The binder covers a patch of a cellulose synthase from Pseudomonadota where helices, strands and loops meet. This surface mixes hydrophobic side chains, glycines and charged residues.

Target sequence: MIREAVEYQPAETDQWTMDGLSLLTAMIGSEVFGTATRGQADAFFGAVGRRIASLLQVADISDGDALMARINRLWRTLGWGEAQLRMTDDAIMIQHVGLPETLQGDVDGRWADMAPPLLRGAYDAWFRALGGGADLHTSVLQWRDGIMEIRHGR

The starting binder has 65 residues: MESRAERGRRFLRAFRRYERELRRAIRRGDLREYMRLARKVLDEAGLPNLFFFAVMHWLRNRPRR

Backbone model:
Amino acid sequence: MIREAVEYQPAETDQWTMDGLSLLTAMIGSEVFGTATRGQADAFFGAVGRRIASLLQVADISDGDALMARINRLWRTLGWGEAQLRMTDDAIMIQHVGLPETLQGDVDGRWADMAPPLLRGAYDAWFRALGGGADLHTSVLQWRDGIMEIRHGR
Amino acid sequence: MESRAERGRRFLRAFRRYERELRRAIRRGDLREYMRLARKVLDEAGLPNLFFFAVMHWLRNRPRR
């Protein structure tokens, strides 16, 4: 009575090949934004960003190219793209490209709300380690067309 | 081996060589010239790992624009 006819059933398997980490991340985002104020949620994901930043030692780095090479090795490992640093006359500017625009399983669209405070926290932590004081601030100016613009300045 | 005071004196000697030019660059808002001079001061003082400290100092102290 047993007949093994097919090697696999791709349609049903594809439904269940979702990246479990993406799903978990999306569900965490939905829970946090569903139960906390926006400010509390931003602070929470900012703290996650600071913890991610602690994976790298940057205080010994003496130029922007070396800094970004080390930071971009982390981002590429995470699949979160890469960034470029430039100085303006009043800020350090980060242009971060290649972040996932969505996560699998993110039915509430919370990745768009989570990623900005998370990246802000990471870059803020690195700039503080490089000598930033309390009167310099890190902010996300925009995330549009796959490009996140981040500013460190007054 | 090197005390904080000795390091400070070496920095001050290097700073004095470029002080007038550094002040002019800040007054003019000339970031490229400021960074060029700051790197020279830090290299001469033997403190090149403080380069980003100079960047942050510029950001805090530049004339408002």
């Amino acid at each position: 009575m047993i007949r093994e006819a097919v090697e696999y059933q791709p349609a049903e398997t594809d439904q269940w090949t979702m990246d479990g980490l993406s799903l978990l991340t999306a569900m965490i985002g939905s829970e946090v934004f569903g139960t906390a104020t926006r400010g509390q949620a931003d602070a929470f994901f900012g703290a996650v960003g600071r913890r991610i930043a602690s994976l790298l030692q940057v205080a010994d780095i003496s130029d922007g190219d070396a800094l970004m090479a080390r930071i971009n090795r982390l981002w590429r490992t995470l699949g979160w793209g890469e960034a470029q640093l430039r100085m303006t006359d009043d800020a350090i500017m980060i242009q971060h490209v290649g972040l996932p625009e969505t996560l699998q399983g993110d039915v509430d669209g919370r990745w768009a709300d989570m990623a900005p405070p998370l990246l802000r926290g990471a870059y803020d932590a690195w700039f503080r380690a490089l000598g930033g004081g309390a009167d310099l601030h890190t902010s996300v100016l925009q995330w549009r067309d796959g490009i996140m613009e981040i500013r460190h300045g007054r | 081996m090197e005390s904080r005071a000795e390091r400070g004196r070496r920095f001050l000697r290097a700073f004095r060589r470029y002080e007038r030019e550094l002040r002019r660059a800040i007054r003019r808002g000339d970031l490229r010239e400021y960074m060029r001079l700051a790197r020279k001061v830090l290299d001469e003082a033997g403190l090149p790992n403080l380069f980003f400290f100079a960047v942050m100092h510029w950001l805090r102290n530049r004339p408002r624009r």

Every structure and outcome here comes from computation, and no affinity has been measured. Each candidate is built from the best design so far, called the baseline, and compared with it. The first baseline is the starting binder, which the prediction cannot place reliably on the target.

## Candidate 1: position 48

The Pro48 to Tyr form of the binder is predicted to grip the target less tightly. A rigid loop proline gives way to a large aromatic side chain. Neither design docks reliably, so contacts cannot explain the loss, and the baseline stays.

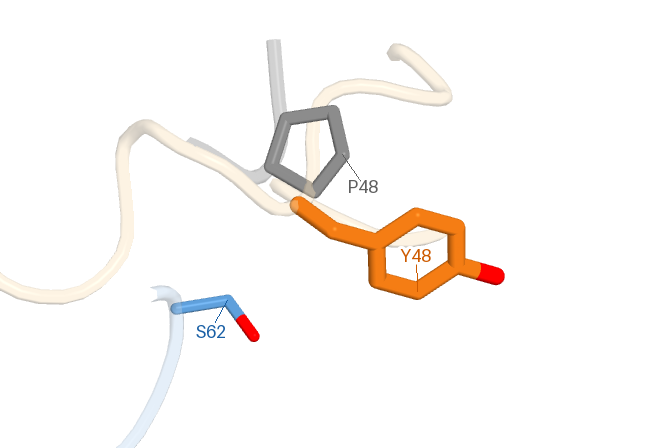
Pro48 to Tyr near target Ser62, with the old side chain gray, the new one orange and the target's residues blue. Dashes in these pictures mark polar contacts in a single prediction; the discussion ignores those that don't recur across predictions.

## Candidate 2: positions 48 and 56

The variant with Pro48 to Lys and Met56 to Asp shows reduced predicted binding. The pair adds a positive charge to the loop and a negative one to helix 3. Aspartate generally favors helices less than methionine, but with placement still uncertain, neither substitution can be blamed. Both are dropped.

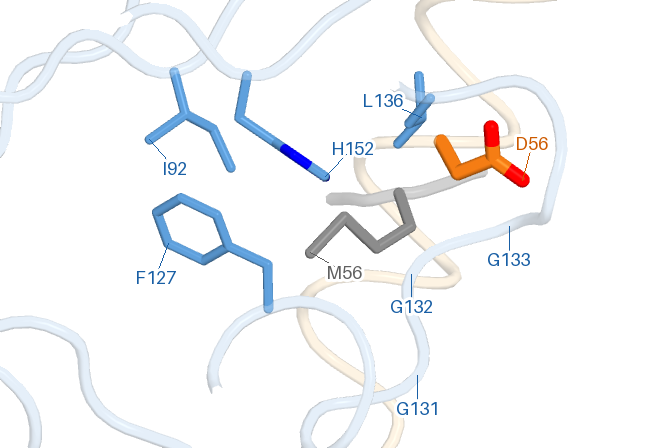
Met56 to Asp, with target Ile92, Phe127, Leu136 and His152.

## Candidate 3: positions 55 and 62

With Val55 to Met and Arg62 to Asn, modelled binding comes out weaker than for the baseline. One substitution lengthens a hydrophobic side chain in helix 3, and the other removes a charge from the tail loop. No dependable interface emerges to explain the result, and neither is kept.

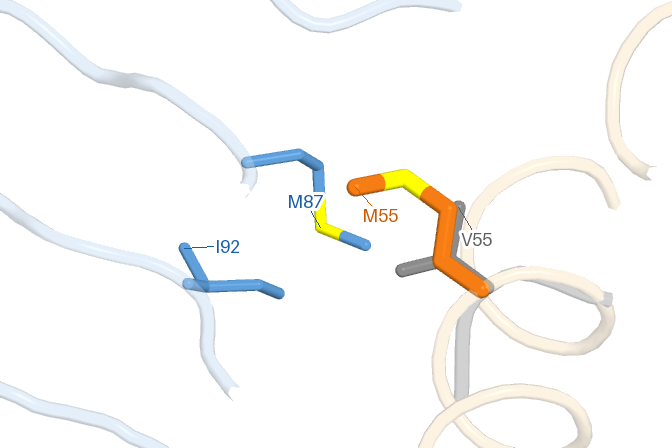
Val55 to Met, with target Met87 and Ile92.

## Candidate 4: position 59

The Leu59 to Gln form is expected to hold the target less tightly. A polar amide replaces a hydrophobic side chain in helix 3. Losing nonpolar surface may matter, though the uncertain docking leaves that a guess. Leucine stays.

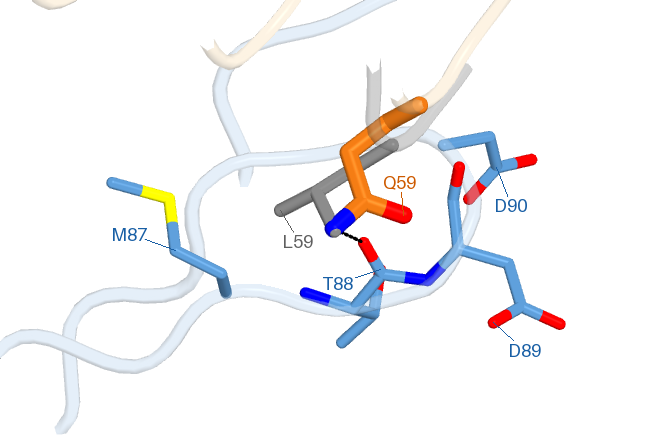
Leu59 to Gln, with the old binder laid onto the new pose beside target Met87, Thr88, Asp89 and Asp90.

## Candidate 5: positions 31 and 59

The variant with Leu31 to Ile and Leu59 to Lys shows reduced computed binding and is discarded. The helix 2 substitution is conservative, while the other again makes position 59 polar. This echoes candidate 4, but there are no trustworthy contacts to separate the two effects.

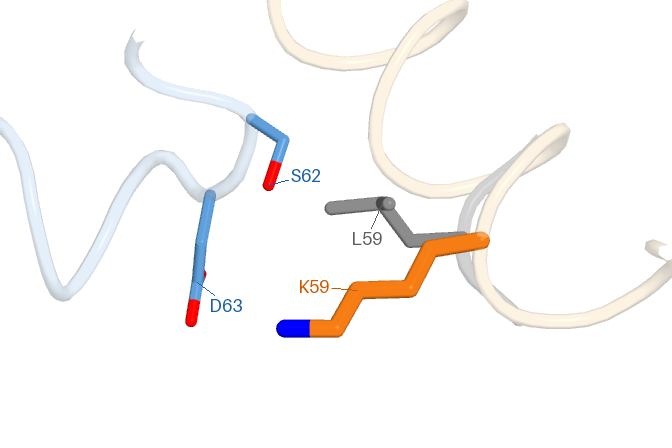
Leu59 to Lys, with the old binder laid onto the new pose beside target Ser62 and Asp63.

## Candidate 6: position 60

With Arg60 to Ile, predicted binding comes out about equal to the baseline. Helix 3 trades a long, charged side chain for a branched hydrophobic one, and the substitution is not adopted. A tie between two poorly placed designs says little about what this position needs.

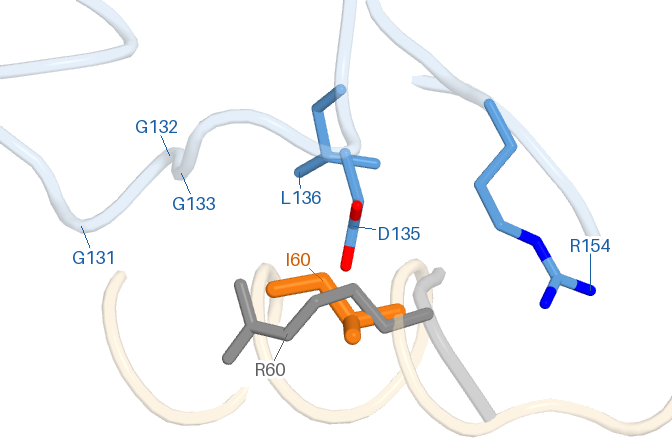
Arg60 to Ile, with target Gly131, Asp135, Leu136 and Arg154.

## Candidate 7: positions 55 and 56

The form with Val55 to Thr and Met56 to Asp is predicted to grip less tightly. Two neighboring hydrophobic residues in helix 3 become polar, which could make that stretch costlier to bury. The position on the target remains unresolved, and the starting binder is still the baseline.

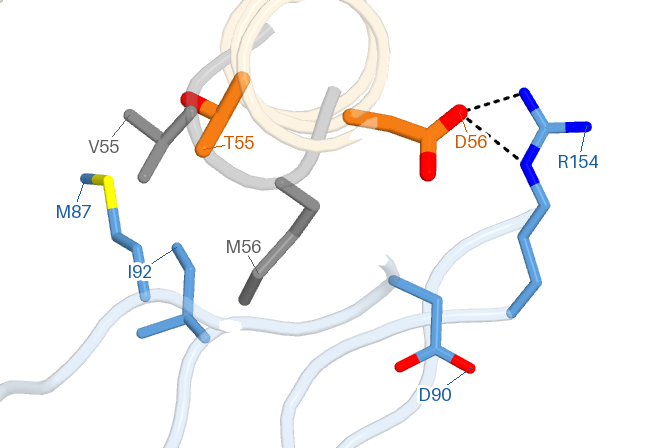
Val55 to Thr and Met56 to Asp, with the old binder laid onto the new pose beside target Met87, Asp90, Ile92 and Arg154.

## Candidate 8: position 49

The Asn49 to Gln variant shows greatly improved predicted binding and becomes the baseline. The binder now has a well-defined place on the target, with Gln49, in the loop before helix 3, resting against target Asp60.

Glutamine keeps the amide and adds one methylene group of reach. That contact alone hardly explains so large a gain, so the substitution may also help the loop present helix 3 to the target.

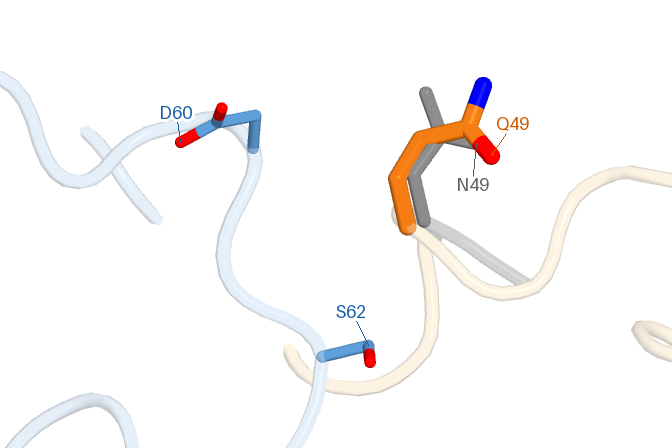
Asn49 to Gln, with target Asp60 and Ser62.

## Candidate 9: position 56

With Met56 to Tyr, modelled binding comes out far weaker than for the baseline. Met56 nestles among target Ile92, Phe127, Leu130, Gly131, Gly132, Leu136 and His152, a largely nonpolar hollow. With tyrosine, reliable docking disappears. In this version of the binder, a rigid ring may be harder to accommodate than flexible methionine. The substitution is dropped.

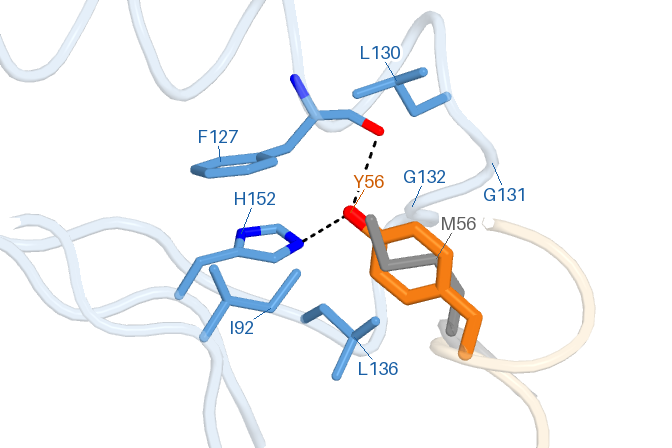
Met56 to Tyr, with target Ile92, Phe127, Leu130, Leu136 and His152.

## Candidate 10: positions 59 and 64

The form with Leu59 to Gly and Arg64 to Gly is predicted to grip far less tightly and is rejected. In the baseline, Leu59 lies against target Asp90, Ala91, Ile92 and Leu136, and its backbone hydrogen-bonds to target Arg154. The binder's Arg64, in the tail, sits near the like charge of that arginine.

The variant has no settled position. Glycine removes the leucine's packing and tends to loosen helices, which plausibly outweighs any relief of repulsion, although the two substitutions are not tested separately.

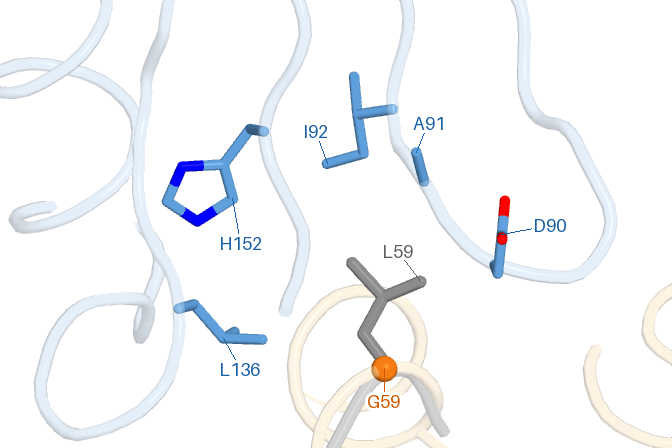
Leu59 to Gly, with the variant laid onto the earlier design's pose beside target Asp90, Ala91, Ile92 and Leu136.

## Candidate 11: positions 53 and 55

The variant with Phe53 to Asn and Val55 to Ile, both in helix 3, shows reduced predicted binding. Phe53 covers target Leu130 and Gly131, which the smaller asparagine only grazes. Val55 meets target Met87 and Ile92, while isoleucine keeps only Met87.

Elsewhere, the binder's Leu31 and Met35 reach target Asp89 and Met87 respectively, but its Phe51 leaves target Ser62. The lost hydrophobic packing seems to outweigh the gains, and the baseline stands.

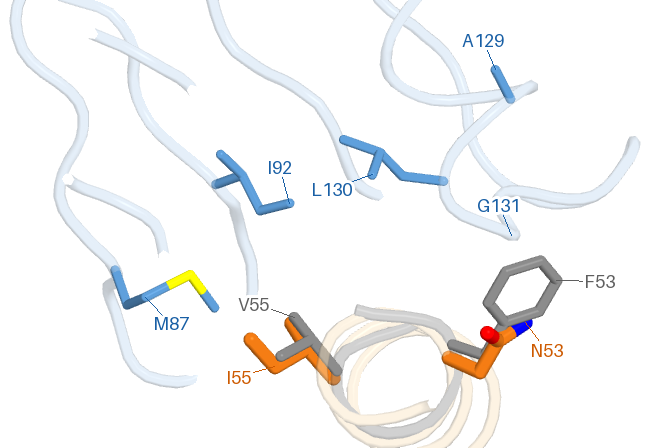
Phe53 to Asn and Val55 to Ile, with target Met87, Ile92, Leu130 and Gly131.

## Candidate 12: positions 52 and 62

With Phe52 to Trp and Arg62 to Val, computed binding comes out stronger, and both enter the baseline. Phe52, in helix 3, contacts target Asp63, Gly64, Leu67 and Leu130. Tryptophan keeps these, reaches target Leu85 and Ile92, and hydrogen-bonds to the backbone of target Ile61. Its larger ring carries an NH donor that phenylalanine lacks.

In the tail, Val62 gives up the arginine's packing and hydrogen bond with target Asp89, but keeps the contact with target Asp90 and the backbone bond to target Arg154. The binder's Arg60 gains a salt bridge to target Asp135, while its Met56 loses target Leu130. Tryptophan is an appealing explanation, but the credit belongs to the pair.

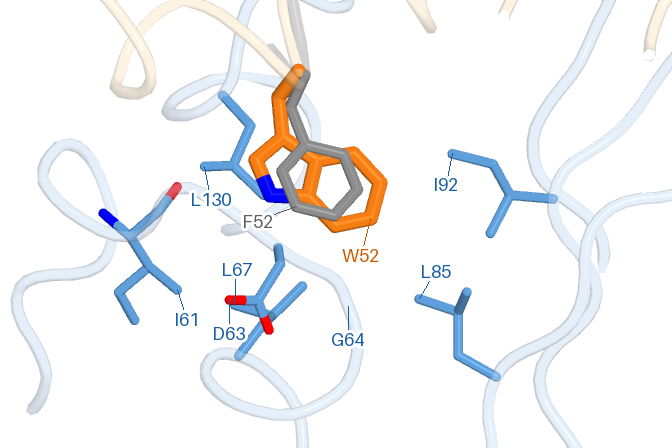
Phe52 to Trp, with target Ile61, Gly64, Leu67, Leu85, Ile92 and Leu130.

## Candidate 13: positions 54 and 56

The form with Ala54 to Leu and Met56 to Tyr is predicted to grip more tightly and becomes the baseline. Position 54, in helix 3, makes no lasting target contact with either residue. Tyr56 occupies much of methionine's hollow, losing target Ile92 but reaching target Leu130. It also hydrogen-bonds to target His152 and the backbone of target Phe127, in keeping with its hydroxyl group.

The binder's Leu31 gains target Thr88, while its Trp52 and Val55 both lose target Ile92, and Trp52 also leaves target Leu85.

Recall that the same tyrosine fares badly in candidate 9. Here it has Leu54, Trp52 and Val62 for company, and any of them might help it fit. A substitution's value can depend on its background.

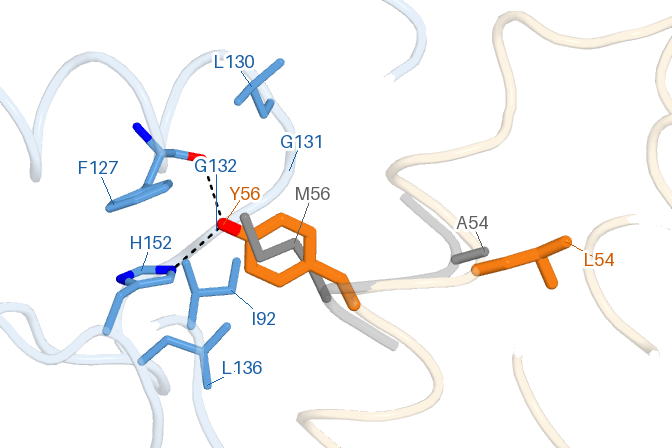
Met56 to Tyr and Ala54 to Leu, with target Phe127, Leu130, Leu136 and His152.

## Candidate 14: positions 15 and 43

The variant with Phe15 to Arg and Asp43 to Glu shows essentially unchanged predicted binding. These positions, in helices 1 and 2, have no steady contact with the target before or after, which probably explains the tie. The baseline is retained.

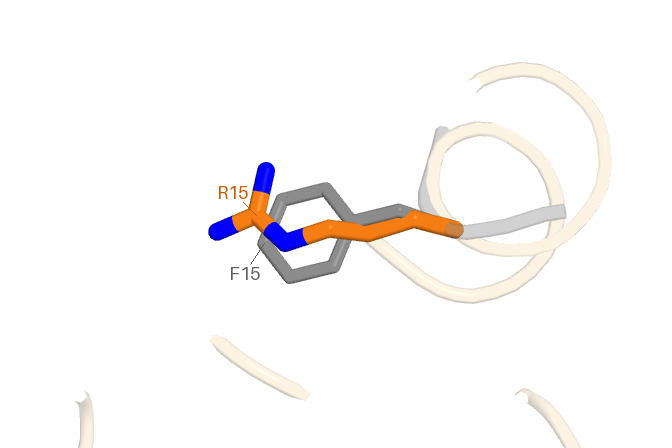
Phe15 to Arg, with no target residue close enough to be drawn.

## Candidate 15: positions 55 and 60

With Val55 to Leu and Arg60 to Met, modelled binding comes out weaker, and neither is kept. Leu55 adds target Ile92 to valine's contact with target Met87. Met60 lies against target Asp135, Leu136 and Arg154, with a backbone hydrogen bond to the last. However, it loses arginine's salt bridge to Asp135 and hydrogen bond to the backbone of target Gly131.

The binder's Leu59 gains target Asp90, and its Leu31 loses target Thr88. Extra packing may fail to repay the lost polar interactions. The tie in candidate 6 does not contradict this, since that baseline has no established salt bridge to lose.

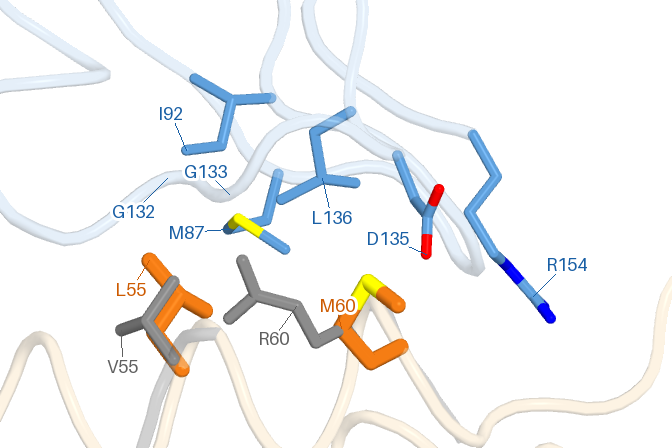
Arg60 to Met and Val55 to Leu, with target Met87, Ile92, Asp135, Leu136 and Arg154.

## Candidate 16: positions 48 and 49

The form with Pro48 to Val and Gln49 to Phe is predicted to grip far less tightly and is set aside. In the baseline, both loop residues merely brush target Ser62. Val48 sits against it more fully, Phe49 still only brushes it, and the binder's Leu59 gains target Asp90. These contacts do not explain the loss. Together with candidates 1 and 8, the result suggests that loop shape matters.

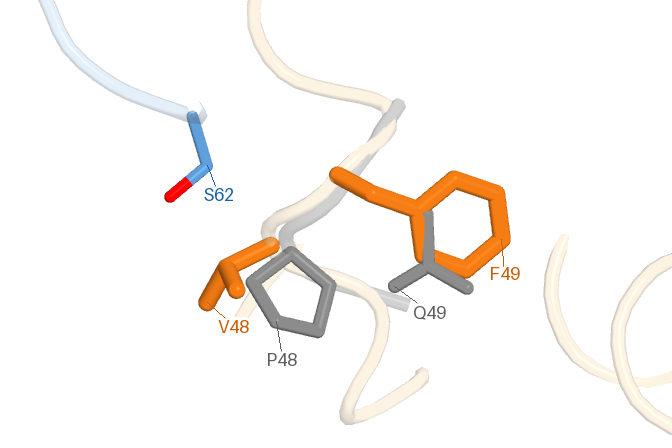
Pro48 to Val and Gln49 to Phe, with target Ser62.

## Candidate 17: positions 51 and 62

The variant with Phe51 to Ala and Val62 to Ala shows reduced predicted binding. Phe51, in helix 3, rests on target Ser62 and Asp63, whereas alanine just skims Ser62. The binder's Ala62 keeps the backbone bond to target Arg154 but loses target Asp90.

The binder's Pro48 gains a backbone hydrogen bond to target Ser62, while its Trp52 loses target Gly64. Trimming both side chains probably sacrifices too much packing, and the baseline holds.

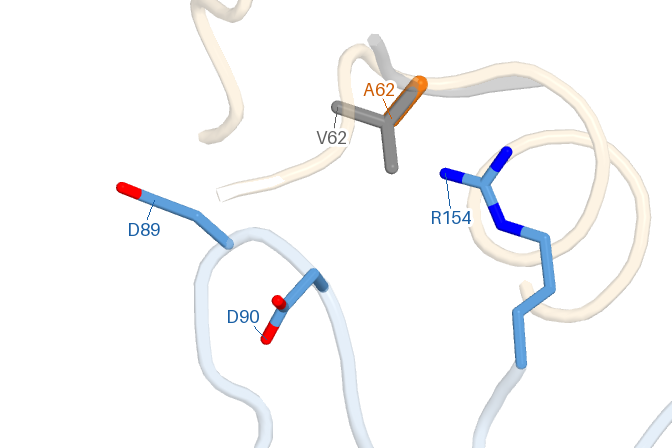
Val62 to Ala, with target Asp89, Asp90 and Arg154.

## What the predictions favor

The best design is candidate 13, carrying Asn49 to Gln, Phe52 to Trp, Ala54 to Leu, Met56 to Tyr and Arg62 to Val. Its interface is modelled with confidence, and its predicted binding is far stronger than the starting binder's.

Final sequence: MESRAERGRRFLRAFRRYERELRRAIRRGDLREYMRLARKVLDEAGLPQLFWFLVYHWLRNVPRR

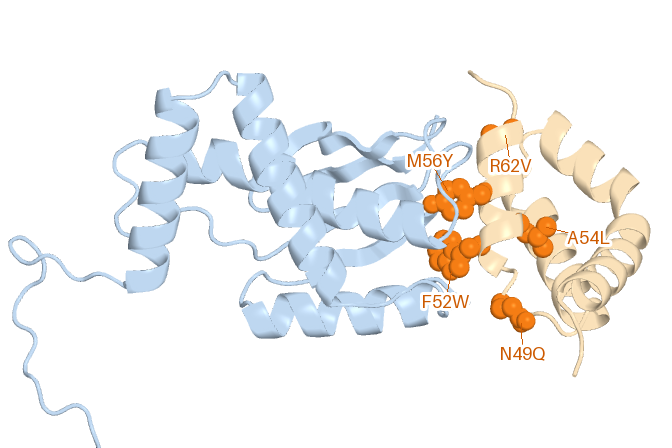
The whole final complex, with the target pale blue, the binder pale orange and the side chains that differ from the start as orange spheres.

Helix 3 carries most of the interface. The predictions favor aromatics that both pack and hydrogen-bond: Trp52 by target Ile61, Leu67 and Leu130, and, in this background, Tyr56 by target Phe127, Leu136 and His152. They also favor hydrophobic Val55 and Leu31 against target Met87, Leu59 against target Ala91 and Ile92, and a positive Arg60 opposite target Asp135.

Around the edge, the binder's Phe51 covers target Ser62 and Asp63, its Trp58 hydrogen-bonds to the backbone of target Asp89, and its Val62 meets target Asp90. The loop before helix 3 does best with Pro48 and Gln49.

The predictions argue against making position 59 polar or tiny, putting aspartate at 56, shrinking the aromatics at 51 and 53, replacing Val55, giving up the Arg60 salt bridge, or making the 48–49 loop more hydrophobic. Most of these warnings come from paired substitutions, so the share due to each position remains uncertain.